# Fitting an antibody to a bacterial STAS domain protein

The target, a bacterial STAS domain-containing protein: MDFKAEKFGDVTVIHIFLSRATLAKAVEFKDYAISMINNGNTKLIADLSICEYIDSTFLGAMVSVLKKTNTMGGDLRLVYNKEVTNLMFVLTRMDKVFKVFTVLNDAISSFNPGFGTLTWK

The starting antibody Fv: VH: EVQLVQSGAEVKKPGESLKISCKGSGYESDNYWVGWVRQMPGKGLEWMGDIFYVLSKTTYSEKFKVQVTISADKSISTAYLQWSSLKASDTAMYYCARTASINSSEGITGLAYWGQGTLVTVSS VL: DIVMTQTPLSLSVTPGQPASISCRSSQSLVTVNGLSLLHWYLQKPGQSPQLLIYKVSNRFSGVPDRFSGSGSGTDFTLKISRVEAEDVGVYYCSQDSYLPYTFGQGTKVEIK

Backbone model:
């Protein structure tokens, strides 16, 4: 199974079990994520932590998902930490379009920043 | 073939508003950045900012952030550069330029395609 | 802001001879991935700039083999192995490794 969803409150993590996220799986990922958005799951995380390579087609699918969830007031946030995957995001400047994390728990917490982060000065 | 066609030259007075355009053609994808580059008379090139076309996500040089607005209208494949109040120091040539699509497998970076420029003259 | 410094600022070349333009950045252009987003543009007289070389050494589509780029870190070079009349114009290096993106001041190349 290439994709697995896991819920953390109102946040949905899509675990991407692909070492290479490419053209072959781009449409399947897009359809999977858009189905979740249409069912009301608009706070999404794409977990690419095992992904060693991403091509431009899969990246375009992720942009389509981001566009869709933004229309619903949501967001798609990313987790990746492999050097080659990070390279593709920097080369396309997609690291400036998505909110990006290297650790999954940081991405999950990013949707609910108020707890433990506010200190009155 | 990718082409960027900019609106015509403008002659304006200080304090007037202006919106210049950059119309693109030749690609199906809208996953690219459109940037604006200023060239003052006899001077070099200055990056002003850009927009990720499909999401209208803007990035500005701090020098220009409060002076101009960058926007796009995807329905007509057009990006805009806009001033609310021109100054004489805004007299320059303004180029739009865009990156290759992020969907391209070739890994091309930088400003691959350029418009012809729009000369803006601001004088009393 | 990263300052891009080109030398020379002007270059007069006999046709068929080589030319070399240096570009130095005030900070390393190496990103976290080891890449430098250093590009070269040519602005021919009366024309818009055009992309020649991207990512230090890659020729853009339609750019003749006589153009080559090299360098790393803070020091970069554009070489023209045999200058032709059509190569006249102002050459700019640029970086988009870090915001704000910046250009060198330009090198005017002309034929003597």
């Amino acid at each position: 199974m290439d994709f697995k969803a896991e819920k953390f409150g109102d946040v949905t993590v899509i675990h991407i079990f692909l070492s290479r996220a490419t053209l072959a799986k781009a449409v399947e990922f897009k359809d999977y994520a858009i189905s979740m958005i249409n069912n009301g799951n608009t706070k999404l995380i794409a977990d690419l932590s095992i992904c060693e390579y991403i091509d431009s087609t899969f990246l375009g699918a992720m942009v389509s998902v981001l566009k869709k969830t933004n229309t619903m007031g949501g967001d798609l946030r990313l987790v990746y930490n492999k050097e080659v995957t990070n390279l593709m995001f920097v080369l396309t400047r997609m690291d400036k379009v998505f909110k990006v994390f290297t650790v999954l728990n940081d991405a999950i917490s990013s949707f609910n920043p108020g707890f433990g982060t506010l200190t009155w000065k | 073939e990718v082409q960027l066609v900019q609106s015509g030259a403008e002659v304006k007075k200080p304090g007037e508003s202006l919106k210049i355009s950059c119309k693109g053609s030749g690609y199906e994808s809208d996953n690219y950045w459109v940037g604006w580059v200023r060239q003052m008379p006899g001077k070099g090139l200055e990056w002003m900012g850009d927009i990720f076309y499909v999401l209208s996500k803007t990035t500005y040089s701090e020098k220009f952030k409060v002076q101009v607005t960058i926007s796009a209208d995807k329905s007509i494949s057009t990006a805009y550069l806009q001033w609310s109040s021109l100054k004489a120091s805004d007299t320059a040539m303004y180029y739009c330029a865009r990156t290759a699509s992020i969907n391209s497998s070739e890994g091309i970076t930088g400003l691959a395609y350029w418009g012809q420029g729009t000369l803006v003259t601001v004088s009393s | 802001d990263i300052v891009m410094t080109q030398t020379p600022l002007s270059l007069s070349v006999t046709p068929g001879q080589p030319a070399s333009i240096s570009c130095r950045s005030s900070q390393s252009l190496v990103t976290v991935n080891g890449l430098s987003l250093l590009h070269w543009y040519l602005q021919k007289p009366g024309q818009s700039p055009q992309l020649l070389i991207y990512k230090v050494s890659n020729r853009f589509s339609g750019v003749p083999d006589r153009f080559s780029g090299s360098g790393s870190g803070t020091d970069f070079t554009l070489k023209i192995s045999r200058v032709e009349a059509e190569d006249v114009g102002v050459y700019y290096c640029s970086q988009d490794s870090y915001l704000p993106y910046t250009f060198g001041q330009g090198t005017k190349v002309e034929i003597k």

The site is mostly helical. It offers hydrophobic side chains, including Val63, Leu66, Leu87, Leu91, Met94 and Val97, alongside positively charged Lys67, Arg93 and Lys96. At the start, the heavy chain covers Leu66, Lys67, Met94 and Val97, the light chain covers Leu87 and Leu91, and both meet Arg93.

Antibody residues are marked heavy or light, and all others belong to the target. Numbering runs sequentially along each chain. All structures and binding effects here are computed estimates, not measurements. Each trial modifies the baseline, the best design so far.

## The heavy loops along the hydrophobic surface

Does heavy T109P enhance affinity over the starting design? Heavy Thr109, in CDR-H3, only grazes target Leu91. Yes, predicted affinity is enhanced, and this becomes the baseline. Proline packs against Leu91, probably because its nonpolar ring suits leucine better than a hydroxyl-bearing side chain does. It may also stiffen the loop.

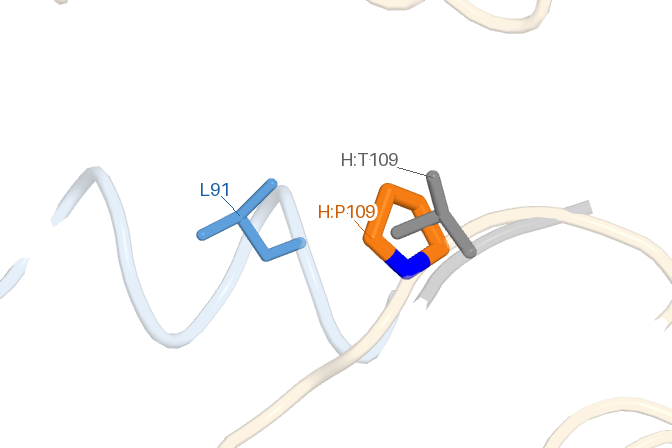
Heavy T109P beside target Leu91, with the old side chain gray, the new one orange and target residues blue. The close-ups each come from a single predicted structure, whose polar contacts are dashed; the discussion ignores those that don't recur across predictions.

Is heavy N31L/W33F with light N33L a good idea? Heavy Asn31 brushes Gly60 and Val63. Heavy Trp33 hydrogen-bonds to the Thr92 backbone and lies against Arg93, Lys96 and Val97, while light Asn33 hydrogen-bonds to Asn86 and touches Leu87. A bad idea: predicted binding drops, and the baseline stays.

Heavy Leu31 reaches Val63 and heavy Phe33 keeps the ring's three packing partners, but both hydrogen bonds disappear. The antibody shifts, with light Leu33 now against Tyr80. Those polar contacts may have helped position it.

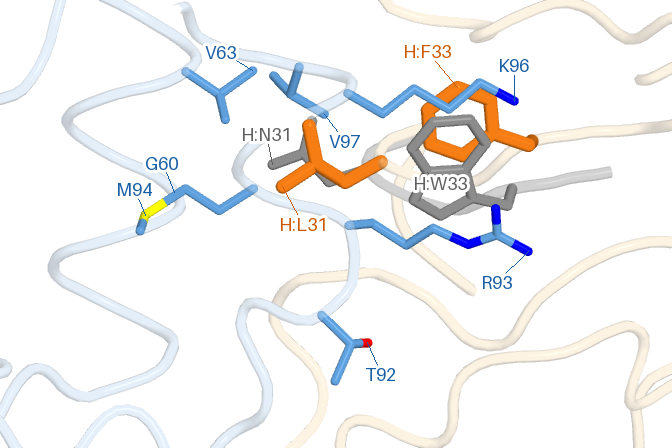
Heavy N31L/W33F near target Val63, Thr92, Arg93, Lys96 and Val97.

Should we keep or cut heavy F52M/T99E/N103Q? Heavy Phe52 rests on Val63, Met94 and Val97, heavy Thr99 has no stable contact, and heavy Asn103 makes a backbone hydrogen bond with Ser56. Cut: predicted binding worsens sharply. No reliable bound arrangement emerges. Losing an aromatic ring from the hydrophobic patch is a plausible cause, though any of the three mutations could contribute.

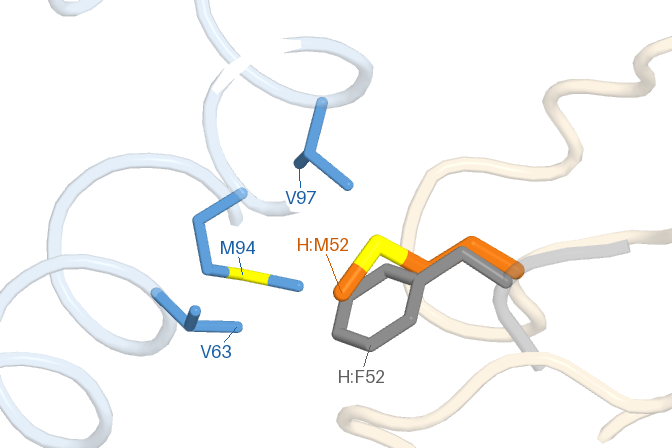
Heavy F52M, overlaid on the earlier pose, with target Val63, Met94 and Val97.

Is binding better after heavy N31L/Y32F/I108V? Heavy Asn31 skims Gly60 and Val63, while heavy Tyr32 and heavy Ile108 make no lasting contact. Yes, it is predicted to be better, and all three mutations carry forward.

Heavy Leu31 packs against Val63, a hydrophobic match that may explain the gain, although the other two could act indirectly. Elsewhere, heavy Asp50 moves its salt bridge from Arg93 to Lys96, and light Asp96 gains a backbone hydrogen bond with Arg93.

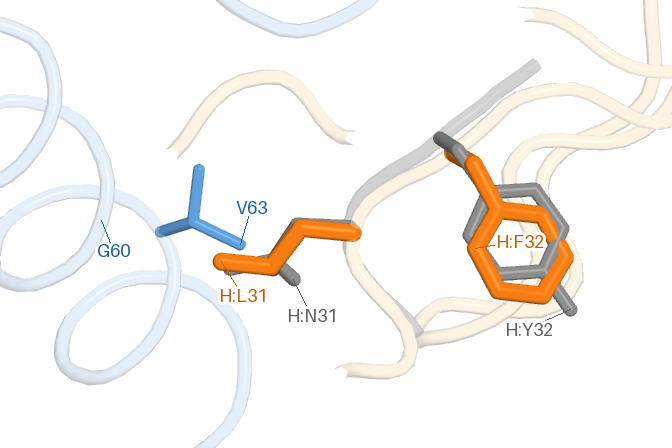
Heavy N31L/Y32F near target Gly60 and Val63.

## Aromatic residues around Arg93 and Ser56

Does light Y101D raise affinity? Light Tyr101 lies against Arg93 and hydrogen-bonds to both Arg93 and Lys96. No, predicted affinity is greatly diminished, so tyrosine stays. The complex cannot be modelled with confidence. Aspartate looks attractive beside two positive residues, but it probably lacks the reach and packing surface of the ring.

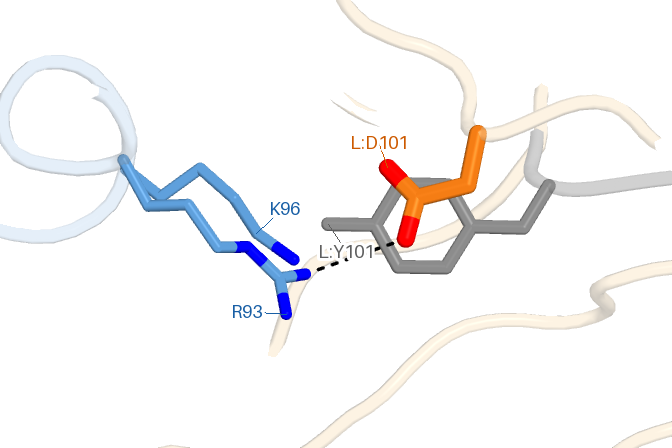
Light Y101D with target Arg93 and Lys96.

Is heavy V34I/N103Y a good or bad idea? Heavy Val34 has no stable contact, and heavy Asn103 now only brushes Ser56. A good idea: predicted affinity rises, and both join the baseline.

Heavy Tyr103 packs against Ser56, perhaps helping through its broader surface, while heavy Ile34 stays off the target. Light Asp96 gains a salt bridge to Arg93 and heavy Lys57 bonds to the Val97 backbone, while heavy Asp50 loses its bridge to Lys96. Neither mutation can take sole credit.

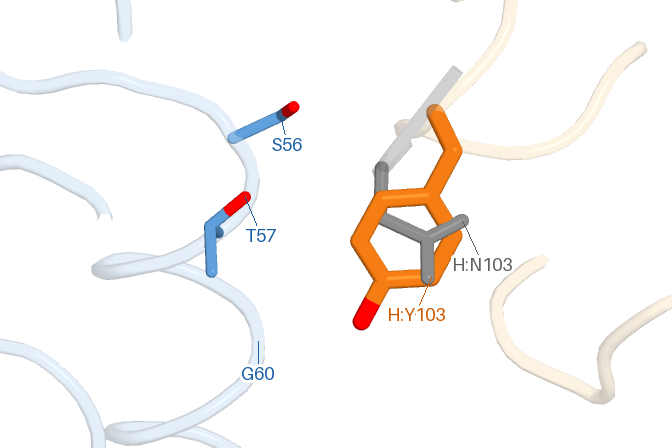
Heavy N103Y with target Ser56, Thr57 and Gly60.

What is the call on heavy W33F with light T31G? Heavy Trp33 covers Arg93, Met94 and Val97, and light Thr31 grazes Val90. Indifferent: predicted binding is about flat, and the baseline stands. Heavy Phe33 contacts Met94, Lys96 and Val97, while light Gly31 has no steady partner. A salt bridge to Lys96 appears as one to Arg93 goes. The smaller aromatic ring seems adequate in this setting.

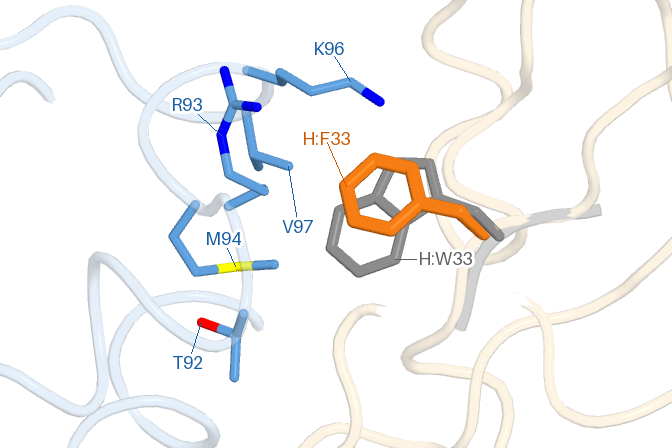
Heavy W33F among target Arg93, Met94, Lys96 and Val97.

Is binding better with heavy W33V and light L37M/Y101W? Heavy Trp33 sits on Arg93, Met94 and Val97. Light Leu37 has no stable contact, and light Tyr101 touches Arg93 and hydrogen-bonds to Lys96. No, it is predicted to be far worse, and the set is dropped. The antibody has no dependable placement. Shrinking one neighbor of Arg93 while enlarging another may spoil the fit around it.

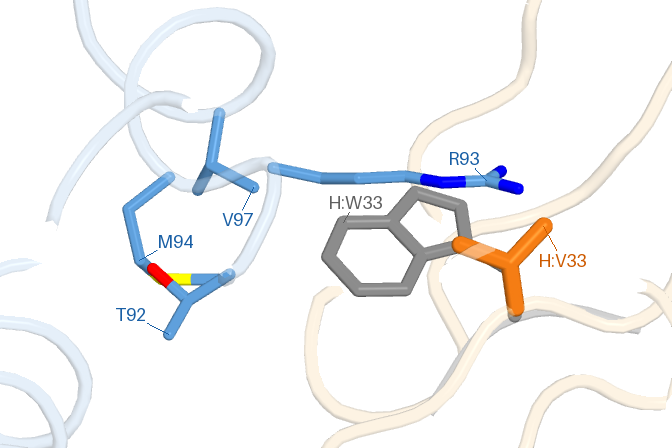
Heavy W33V, overlaid on the earlier pose, with target Thr92, Arg93, Met94 and Val97.

## The helix bearing Val63 and Lys67

Does heavy V54S/S101D enhance affinity? Heavy Val54 lightly touches Val63 and Lys67, and heavy Ser101 has no steady partner. Yes, modelled affinity is enhanced, and both mutations are kept. Heavy Ser54 hydrogen-bonds to Lys67, which also gains a salt bridge from heavy Asp30. A small polar residue probably suits this lysine better than valine does. Heavy Asp101 makes no stable contact, but an indirect contribution remains possible.

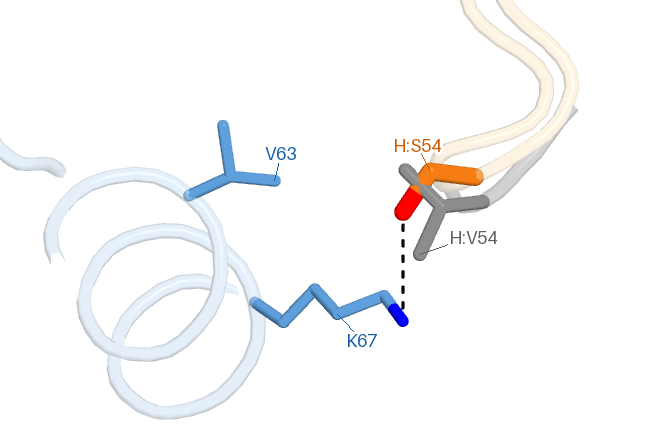
Heavy V54S beside target Val63 and Lys67.

Is heavy L31N/W33F a good move? Heavy Leu31 rests on Val63, and heavy Trp33 on Thr92, Arg93, Met94 and Val97. A bad move: computed binding drops, so the baseline holds.

Heavy Asn31 scarcely reaches Val63, heavy Phe33 trades Thr92 for Lys96, and heavy Asp50 loses a salt bridge to Arg93. Because heavy W33F is tolerated alongside light T31G, weaker packing at Val63 is the likelier cause, though it is not tested alone.

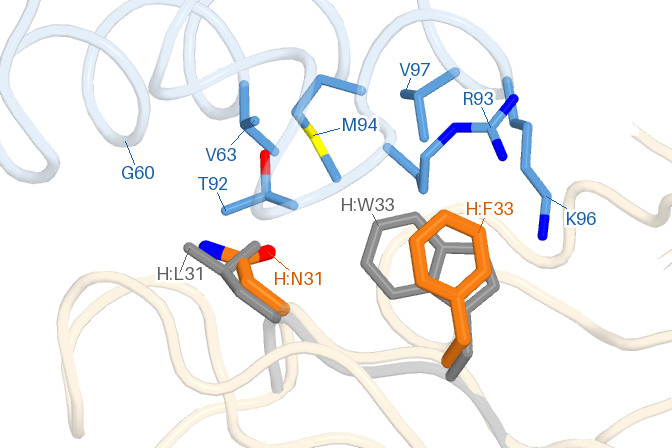
Heavy L31N/W33F near target Val63, Thr92, Arg93, Met94, Lys96 and Val97.

## The light loops and the heavy-chain flank

Should light S97I be kept or cut? Light Ser97 has no lasting contact with the target. It hardly matters: predicted binding is roughly flat, and serine stays. Light Ile97 makes a backbone hydrogen bond with Lys96, but its side chain finds no packing partner, which may be why little changes.

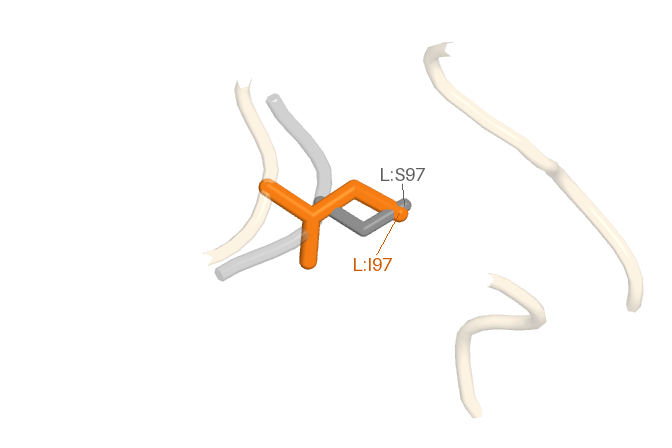
Light S97I, with no target residue close enough to draw.

Is binding better after heavy K57Q/Y103S with light L35I? Heavy Lys57 bonds to the Val97 backbone, heavy Tyr103 rests on Ser56, and light Leu35 spans Leu87 and Leu91. No, the prediction is much worse, and none is retained.

Heavy Gln57 bonds to the Lys96 backbone instead, heavy Ser103 only skims Ser56, and light Ile35 meets Met88 and Phe89. The lost ring and the altered hydrophobic fit could both matter, since isoleucine branches closer to the backbone than leucine.

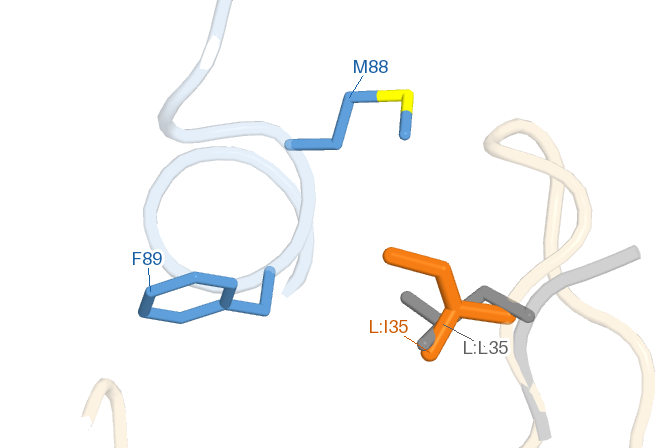
Light L35I with target Met88 and Phe89, the old binder overlaid on the new pose.

Does heavy S54R strengthen affinity? Heavy Ser54 hydrogen-bonds to Lys67. No, expected affinity is greatly diminished, and serine remains. No trustworthy pose is found. Both valine and serine fit here, so arginine's length and its positive charge beside Lys67 are the likely problems.

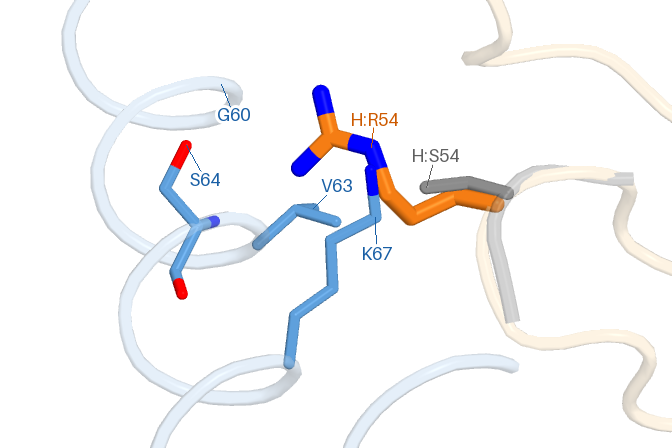
Heavy S54R, overlaid on the earlier pose, with target Gly60, Val63, Ser64 and Lys67.

Is heavy L31N with light L35V/L37F a good idea? Heavy Leu31 contacts Val63, light Leu35 contacts Leu87 and Leu91, and light Leu37 grazes Val90. A bad idea: predicted binding drops steeply, leaving the baseline in place.

Light Phe37 packs against Val90 and Arg93, but light Val35 keeps only Leu91, and heavy Asn31 merely brushes Gly60 and Val63. Losing leucine packing at two places may outweigh the added ring, or the ring itself may fit poorly.

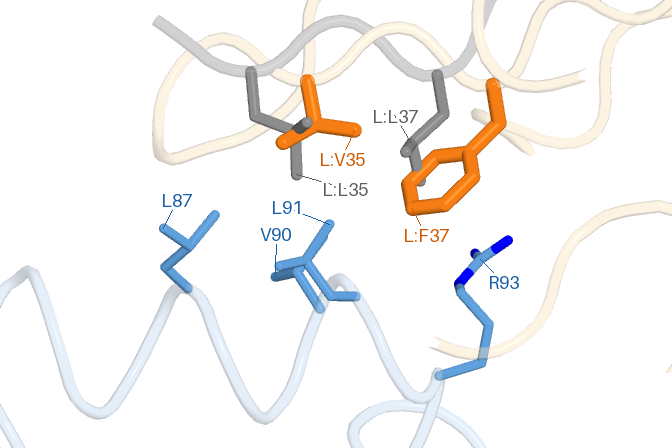
Light L35V/L37F with target Leu87, Val90, Leu91 and Arg93.

## CDR-H3 and the surrounding loops

Should we keep or cut heavy A100R? Heavy Ala100 has no stable target contact. Keep: predicted binding improves, making this the baseline. The arginine has no steady target partner either, so direct contact does not explain the gain. Heavy Val108 gains packing against Arg93 and heavy Pro109 regains it against Leu91, suggesting an effect on loop shape.

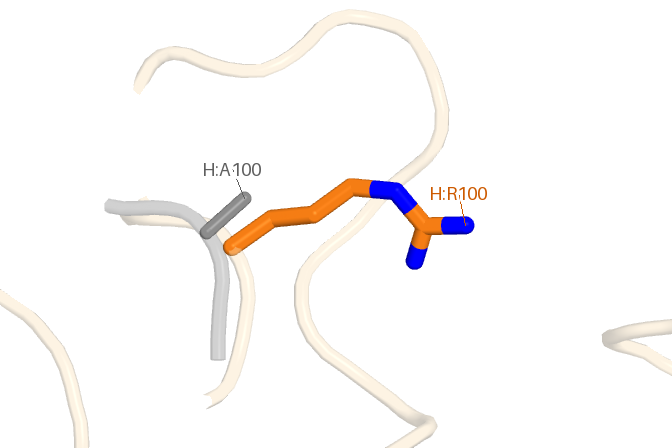
Heavy A100R, with no target residue near enough to show.

Is binding better after heavy L31N/L55R? Heavy Leu31 touches Val63, while heavy Leu55 lies across Val63, Leu66 and Lys67. No, it is computed to be far worse, and both leucines stay. The pose is too uncertain to assign contacts. The pair removes hydrophobic cover from Val63 and adds positive charge near Lys67, either of which could hurt.

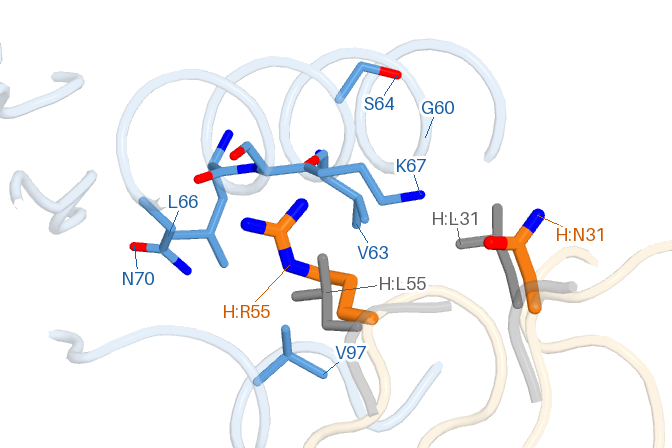
Heavy L31N/L55R, overlaid on the earlier pose, near target Val63, Leu66 and Lys67.

Does heavy I102D with light L35I/Y101L enhance affinity? Heavy Ile102 packs against Leu59 and Thr92 and makes a backbone hydrogen bond with Ser56. Light Leu35 covers Leu87 and Leu91, and light Tyr101 rests on Arg93. No, predicted affinity is sharply diminished, and the baseline is unchanged.

Heavy Asp102 and light Leu101 make no stable contacts, and light Ile35 keeps only Leu87. The antibody shifts, and heavy Val108 loses its hold on Leu91, Thr92 and Arg93. Placing a charge beside Leu59 is probably costly, but the three effects cannot be separated.

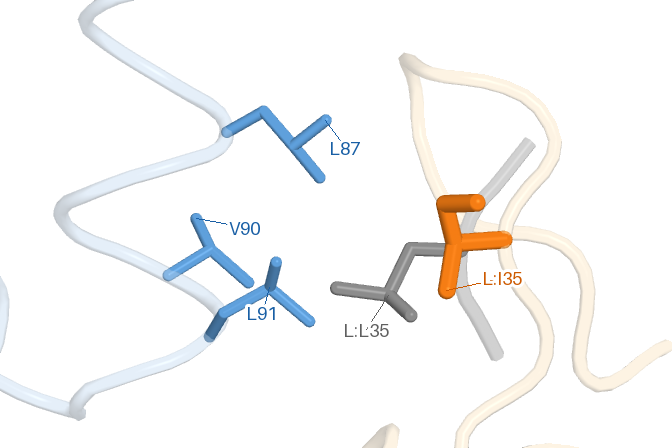
Light L35I beside target Leu87, Val90 and Leu91.

## The whole interface

The best design carries heavy N31L/Y32F/V34I/V54S/A100R/S101D/N103Y/I108V/T109P with the original light chain. It is predicted to bind far better than the start, and its interface is modelled with confidence.

Its sequence: VH: EVQLVQSGAEVKKPGESLKISCKGSGYESDLFWIGWVRQMPGKGLEWMGDIFYSLSKTTYSEKFKVQVTISADKSISTAYLQWSSLKASDTAMYYCARTRDIYSSEGVPGLAYWGQGTLVTVSS VL: DIVMTQTPLSLSVTPGQPASISCRSSQSLVTVNGLSLLHWYLQKPGQSPQLLIYKVSNRFSGVPDRFSGSGSGTDFTLKISRVEAEDVGVYYCSQDSYLPYTFGQGTKVEIK

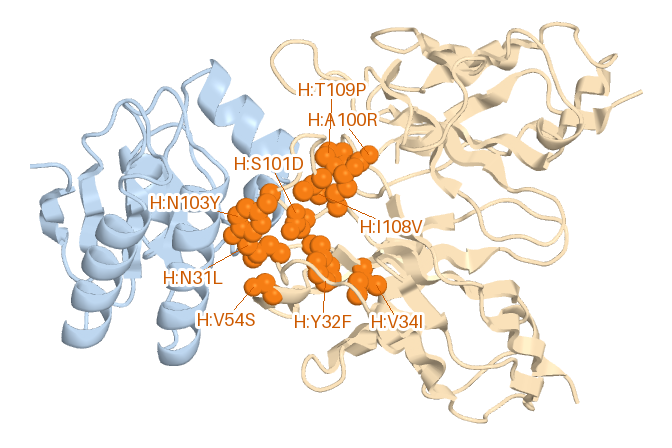
The final complex, with the target pale blue, the binder pale orange and side chains that differ from the start as orange spheres.

The predictions favor hydrophobic cover for the target's helices. Heavy Leu31, heavy Phe52 and heavy Leu55 surround Val63, while aromatic rings at heavy 33 and 52 cover Met94 and Val97. Heavy Ile102 meets Leu59 and Thr92, and heavy Tyr103 rests on Ser56. Light Leu35 spans Leu87 and Leu91, and proline at heavy 109, helpful on its own, adds packing at Leu91.

Around the positive residues, they favor shape as well as charge. Arg93 takes packing from heavy Trp33 and light Tyr101, plus salt bridges from heavy Asp50 and light Asp96. Lys67 appears to suit a small polar neighbor at heavy 54. Residues without direct contact, such as heavy Arg100, can also help.

The predictions argue most clearly against arginine at heavy 54 and aspartate at light 101, each tested alone. With less certainty, the combined mutations warn against polar or charged replacements at heavy 31, 55 and 102, isoleucine or valine at light 35, and loss of the aromatic ring at heavy 33 or 52.